Designing a minibinder against an Acidithiobacillaceae response regulator

The site on this response regulator from Acidithiobacillaceae poses a mixed chemical problem. Nonpolar side chains, which favor burial, lie among charged groups and loop backbone, which need polar partners once water is displaced. A 91-residue helical minibinder has to accommodate both. Every verdict on binding here, like every structure, comes from computation rather than measurement.

Target sequence: MRKRFILMAGDPELRAAVVAATPEGWGMTEATDLDGLGDWQEVLLHRFMLLSLDDDPRIEDPIELIDTLRREYQLNIAIFCLGGSQERRDAARSARADRFFDRDTGLQRLPEFFAQFGW

Starting binder: MTEEEKKLLEKLSKMSFKELLAFLKSKIEELEKAEAEGKISKEKYLALLNLVIGYHNMIDRAGGDPEEDFDKEEFDELLKNFVHNYYQINQ

Structure prediction before any mutation:
């Protein structure tokens, strides 16, 4: 499958909502830490990442993960953050995540993301 | 930078962002086919894809309107890097 995206969320309800909104022709890679993403070349086979910033212990250090992808691996993958406190959003922005949404707003915008990155 | 690279960069600099995105995406499709046929390495293909993704994200962060919150220096640097790497693969 040529079109894939990454979901980093621990919450089963968020996962189910994203799965339900995923159109045909798209595959989802689910991970909760850097090891779950595979090597840096595998990350580049994905069109964008949805990253939950909610305080979920199943997701290991999302700010450090963003920083590693940007600074160590130098990857430009779009990172769209869902939810989280203002403090966590500010930290993710400093680590160079791209866009930030409330959880519900982000879910409503998913069709736009799939359309924009479906090339 | 060769004269051919400068000529292409000048041409791309005159395109609208919509035209430029279409151009870059078409080149990525061409390169994807070339990689599948073994004509270029996976690593070179992924490096070029990473640059196009970066360009796409700059436009997306600006809300689809390149005249708002747009870092022209970052944009110009990405274009230069794409042109340079594209010609090295197809030389």
């Amino acid at each position: 499958m040529r079109k894939r995206f990454i979901l980093m969320a621990g919450d089963p309800e968020l996962r189910a909502a994203v799965v339900a909104a995923t159109p045909e022709g798209w595959g989802m890679t689910e991970a909760t830490d850097l090891d779950g993403l595979g090597d840096w070349q595998e990350v580049l086979l994905h069109r964008f990442m949805l990253l939950s910033l909610d305080d979920d212990p199943r997701i290991e250090d999302p700010i450090e993960l963003i920083d590693t992808l940007r600074r160590e691996y130098q990857l430009n993958i779009a990172i769209f953050c869902l939810g989280g406190s203002q403090e966590r959003r500010d930290a993710a922005r400093s680590a160079r995540a791209d866009r930030f949404f409330d959880r519900d707003t982000g879910l409503q915008r998913l069709p736009e993301f799939f359309a924009q990155f479906g090339w | 930078m060769t004269e051919e690279e400068k000529k292409l960069l000048e041409k791309l600099s005159k395109m609208s962002f919509k035209e430029l995105l279409a151009f870059l995406k078409s080149k990525i499709e061409e390169l994807e086919k070339a990689e599948a046929e073994g004509k270029i390495s996976k690593e070179k293909y992924l490096a070029l894809l990473n640059l196009v993704i970066g360009y796409h994200n700059m436009i997306d962060r600006a809300g689809g309107d390149p005249e708002e919150d747009f870092d022209k220096e970052e944009f110009d640097e990405l274009l230069k890097n794409f042109v340079h790497n594209y010609y090295q693969i197809n030389q």

The binder meets the target mainly through helix 3, with support from helix 2. Each mutant makes changes to the baseline, the best binder so far.

Mutant 1. Is A22E bad news for binding? Result: No, good news: predicted binding rises. Neither alanine nor glutamate at this helix 2 position keeps steady contact with the target, so the contacts do not explain the gain. A22E joins the baseline.

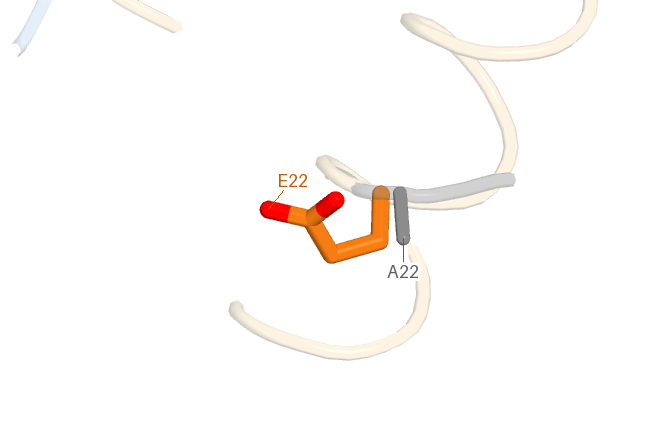
A22E, with the old side chain gray and the new one orange; target residues, blue in other close-ups, are too distant to appear. These views use one predicted model apiece and draw its polar contacts as dashes; a bond that most other predictions lack is treated as absent in the text.

Mutant 2. Is binding preserved with L46Y? Result: No, it is predicted to fall. On helix 3, tyrosine lies against target Q41 and L44, as leucine does. However, binder L49 shifts to target M1 and L44, and binder L49, V52 and I53 lose contact with target W119. The larger ring may disturb packing along the helix in this baseline, which keeps its leucine.

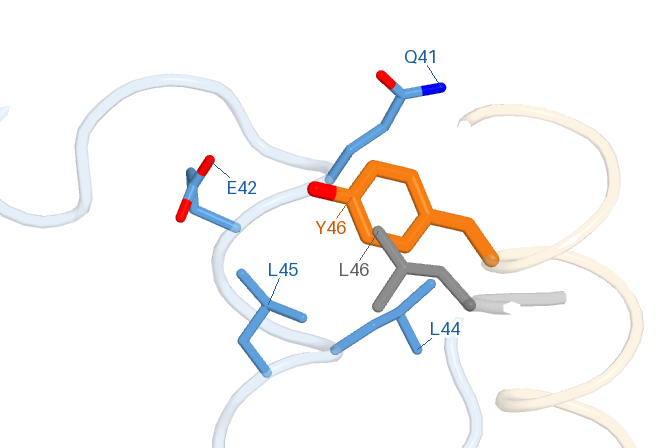
L46Y beside target Q41, E42, L44 and L45.

Mutant 3. Does E43V improve binding? Result: No, predicted binding is neither better nor worse. The helix 3 glutamate grazes target Q41, and valine only brushes W40 and Q41. The position seems too peripheral for the swap to matter, and the baseline stands.

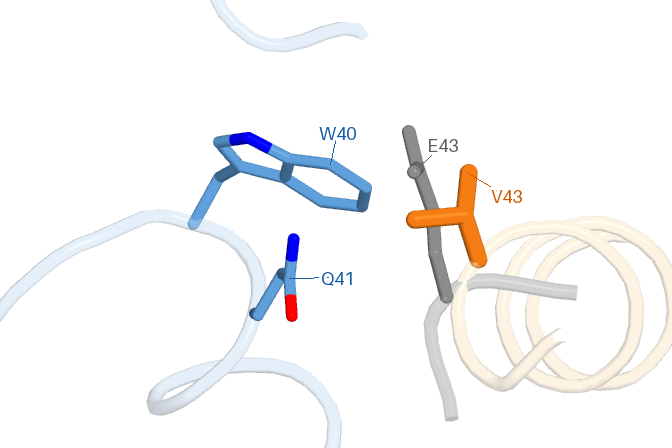
E43V near target W40 and Q41.

Mutant 4. Would L46M/N50S/L51M/R61A compromise the binder's hold? Result: Yes, the predicted hold is far weaker, and the changes are dropped. In the baseline, binder L46 rests against target Q41 and L44, binder N50 hydrogen-bonds to the backbone of target Q74 and N76, binder L51 skims N76, and binder R61 forms a salt bridge with target D98. The mutant cannot be placed reliably on the target, and no single change can be blamed.

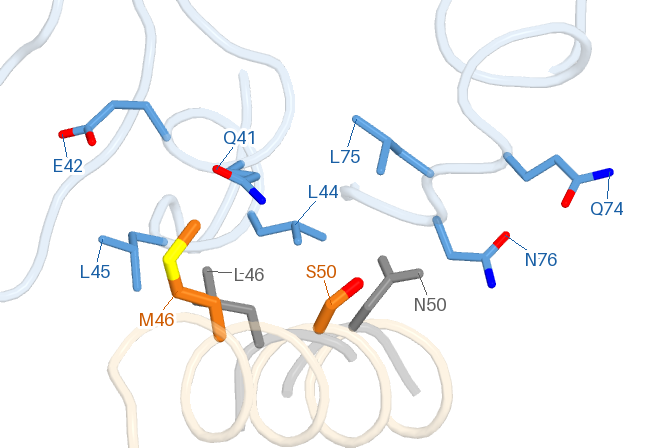
N50S and L46M with target Q41, L44, Q74 and N76.

Mutant 5. Does N50Q spell trouble for binding? Result: Yes, predicted binding suffers badly. Besides bonding to the loop backbone, this helix 3 asparagine nestles against target L44, L75 and N76. Glutamine offers the same amide one carbon farther out, yet yields no dependable bound structure. The loop probably requires an exact fit, and N50 stays.

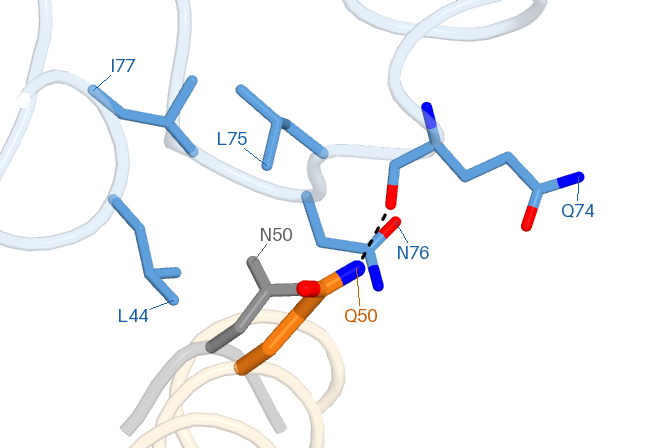
N50Q beside target L44 and Q74 through I77.

Mutant 6. Does binding survive I28L/E32A/L46F/L51H intact? Result: No, it is predicted to be reduced. In the baseline, binder I28 and L46 lean on target W119 and the Q41 and L44 patch respectively, while binder E32 and L51 only graze the target. The mutant's placement is uncertain, so the cause is unresolved. None of the changes is kept.

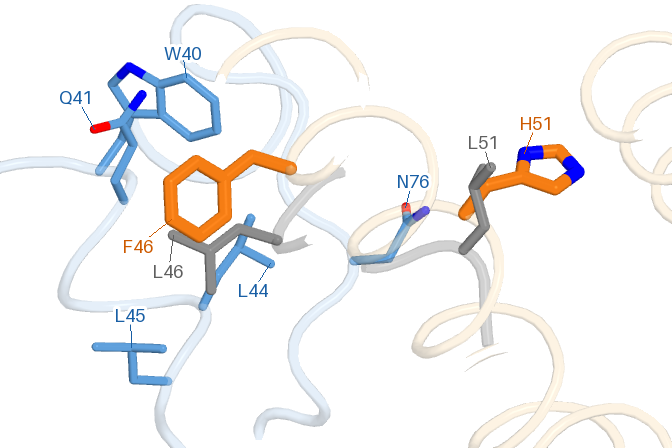
L46F and L51H with target W40, Q41, L44, L45 and N76.

Mutant 7. Is H56F an improvement? Result: Yes, a large predicted improvement. The helix 3 histidine touches target Q116, F117 and W119, hydrogen-bonding to W119 and the Q116 backbone. Phenylalanine gives up those bonds but stays against Q116 and F117. Binder D60 gains a hydrogen bond to Q116, while binder L49 and V52 leave W119. This aromatic corner of the target appears to prefer a nonpolar ring. H56F is carried forward.

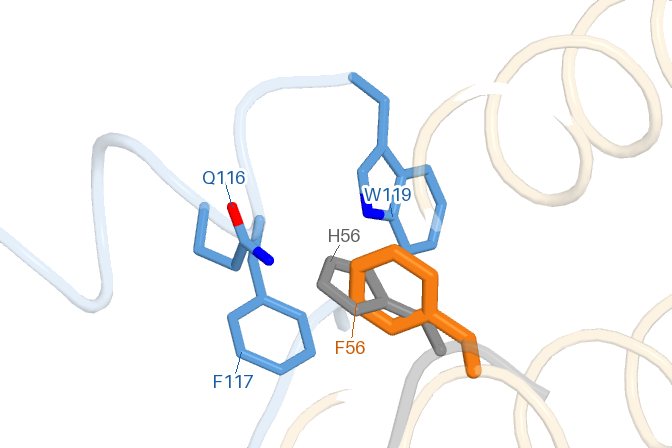
H56F among target Q116, F117 and W119.

Mutant 8. Would Y45F/L46Y/Y55F/A62I loosen the hold? Result: Unlikely; the modelled hold tightens, and all four helix 3 changes enter the baseline. Binder Y46 keeps target Q41 and L44 and adds W40 and L45, while binder L49 gains L44. Position 45 touches the target only lightly before and after, and positions 55 and 62 make no lasting contact. Broader packing by Y46 is a plausible contributor, but L46Y alone fares worse in mutant 2, so context seems to matter and no change earns sole credit.

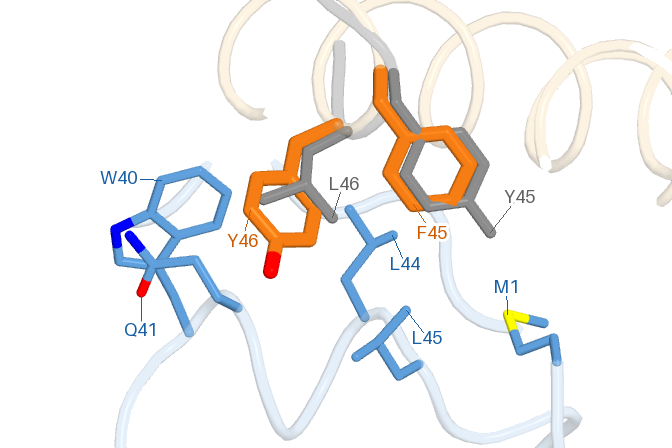
L46Y and Y45F with target M1, W40, Q41, L44 and L45.

Mutant 9. Is D60S bad news at the interface? Result: Yes, predicted binding suffers. Serine on helix 3 keeps the hydrogen bond to target Q116 but cannot replace aspartate's salt bridge with target R99. Packing also shifts elsewhere, with binder I53 leaving target W119. The negative charge is probably what is missed, and D60 remains.

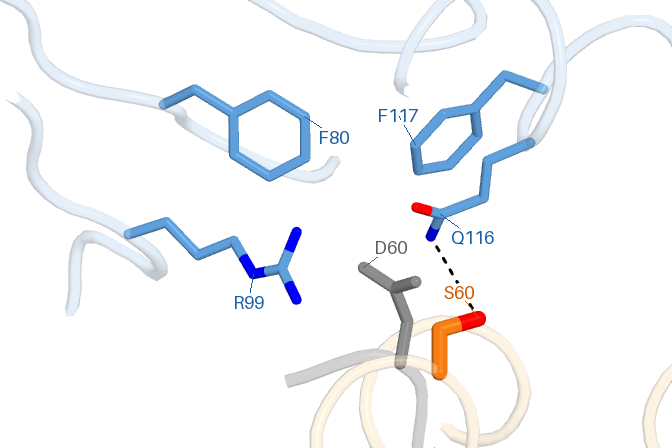
D60S with target F80, R99, Q116 and F117.

Mutant 10. Is binding preserved with N50L? Result: No, predicted binding drops sharply, and no trustworthy complex emerges. Leucine is about the size of asparagine, but its side chain cannot hydrogen-bond to the backbone of target Q74 and N76. It would likely cover those polar groups without satisfying them. The baseline is unchanged.

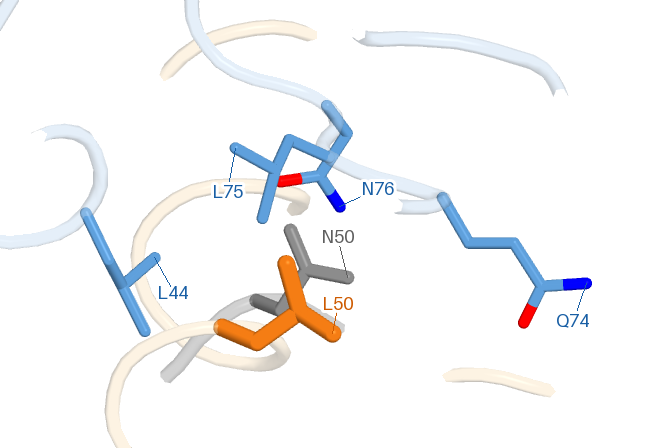
N50L beside target L44, Q74, L75 and N76.

Mutant 11. Does K25E/F45T/N50L/F56S improve binding? Result: No, it is a large predicted regression, with no clear binding arrangement, and is discarded. The changes reverse a charge beside target W119, remove rings near target L45 and F117, and delete the amide that bonds to the loop. N50L is damaging enough alone that little can be learned about the others.

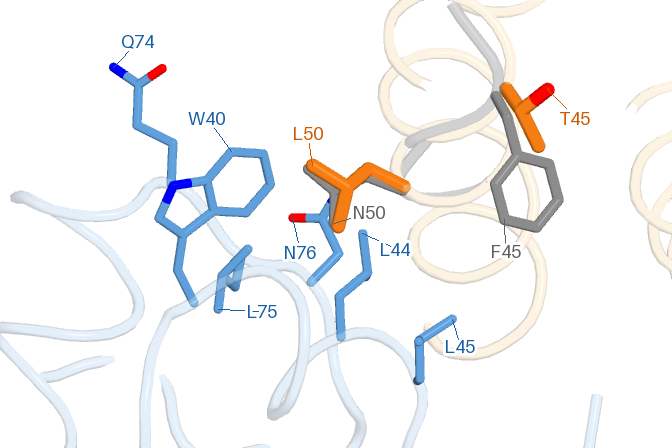
N50L and F45T, laid onto the baseline's pose, with target W40, L44, L45 and Q74 through N76.

Mutant 12. Would I28L compromise the hold? Result: Unlikely; the hold is predicted to tighten. Both isomers reach from helix 2 to target W119, but with leucine, binder F45 settles against target L45 and binder D60 against target F117. Moving the side chain's branch point may let the helices seat better. I28L is adopted, a benefit that is hidden among the changes of mutant 6.

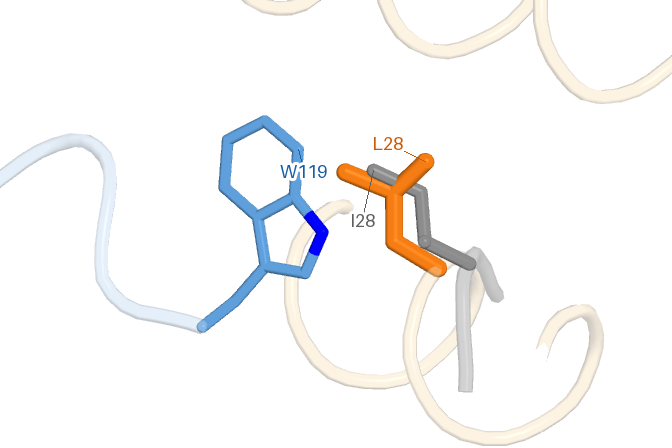
I28L against target W119.

Mutant 13. Does R61N hurt binding? Result: Yes, computed binding declines. Asparagine on helix 3 still touches target R99, but a hydrogen bond replaces arginine's salt bridge with target D98. Binder D60 also leaves target F117, and binder G64 loses its backbone hydrogen bond to R99. A long, positive side chain seems better suited to D98, so R61 stays.

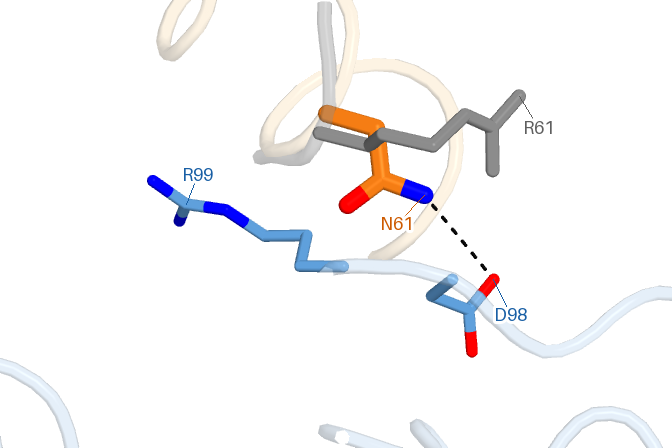
R61N with target D98 and R99.

Mutant 14. Is binding maintained with N50F? Result: No, it is predicted to be greatly reduced, and the binder finds no convincing position. The ring lacks asparagine's means of bonding to the backbone of target Q74 and N76, and may also crowd target L44. The baseline keeps N50.

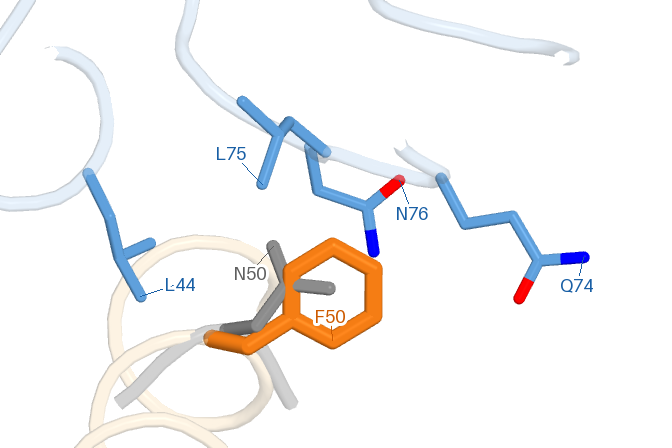
N50F beside target L44, Q74, L75 and N76.

Mutant 15. Does L28Y represent an improvement? Result: No, the prediction is a steep regression. Tyrosine still meets target W119, but binder K25 loses its hydrogen bond to target Q116, and binder F45 and Y46 both come away from target L45. The extra bulk on helix 2 may push neighboring surfaces apart. L28 is retained.

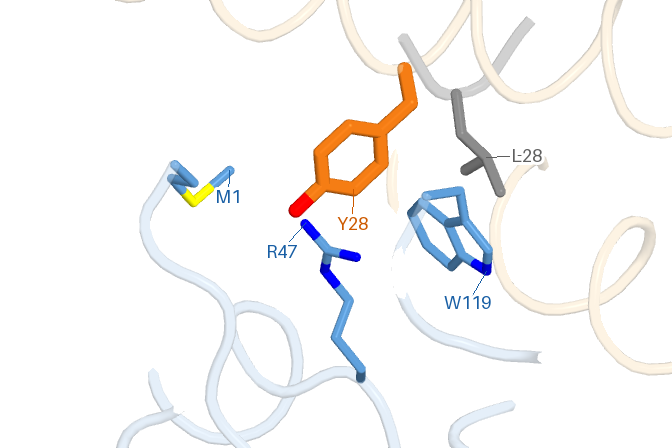
L28Y with target M1, R47 and W119.

Mutant 16. Would F45M weaken the hold? Result: Yes, the modelled hold weakens severely. Phenylalanine rests on target L45, whereas methionine finds no steady partner. Farther away, binder F56 loses target Q116 and F117, and binder K25 loses its bond to Q116. The rigid ring may brace helix 3 in a way that a flexible chain cannot. F45 stays.

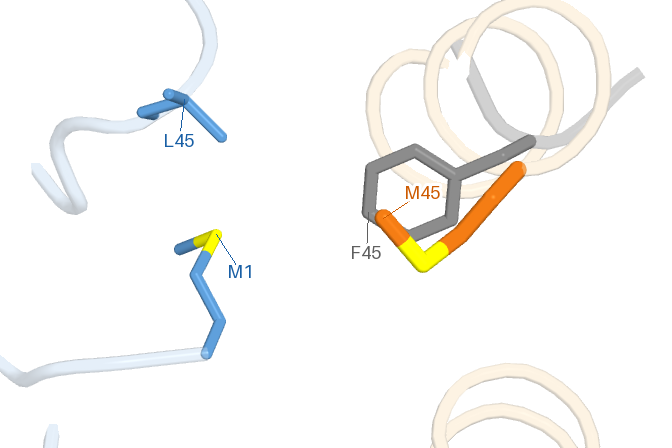
F45M near target M1 and L45.

The best design overall is mutant 12, which carries A22E/I28L/Y45F/L46Y/Y55F/H56F/A62I. It is predicted to bind far better than the starting binder, and its interface is modelled with confidence.

Final binder: MTEEEKKLLEKLSKMSFKELLEFLKSKLEELEKAEAEGKISKEKFYALLNLVIGFFNMIDRIGGDPEEDFDKEEFDELLKNFVHNYYQINQ

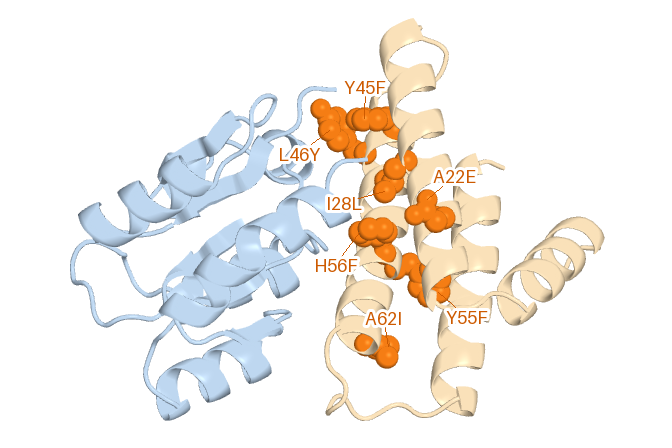
The final complex, with the target pale blue, the binder pale orange and side chains that differ from the start as orange spheres.

For this target, the predictions favor a precise polar anchor flanked by nonpolar packing. The anchor is asparagine at binder position 50, bonded to the backbone of target Q74 and N76. On one side, target F117 and W119 are best served by phenylalanine at binder position 56 and leucine at 28. On the other, the target patch of W40, Q41, L44 and L45 takes binder F45 and Y46, though that tyrosine is favored only in combination. Charges should be complementary, with binder D60 facing target R99 and binder R61 facing target D98. Binder I53 and N57 also line the interface but are untested, and binder E22 is favored for no evident reason.

The predictions argue against a longer or nonpolar side chain at binder position 50, the bulk of tyrosine at 28, flexible methionine at 45, and small neutral replacements for the charged residues at 60 and 61.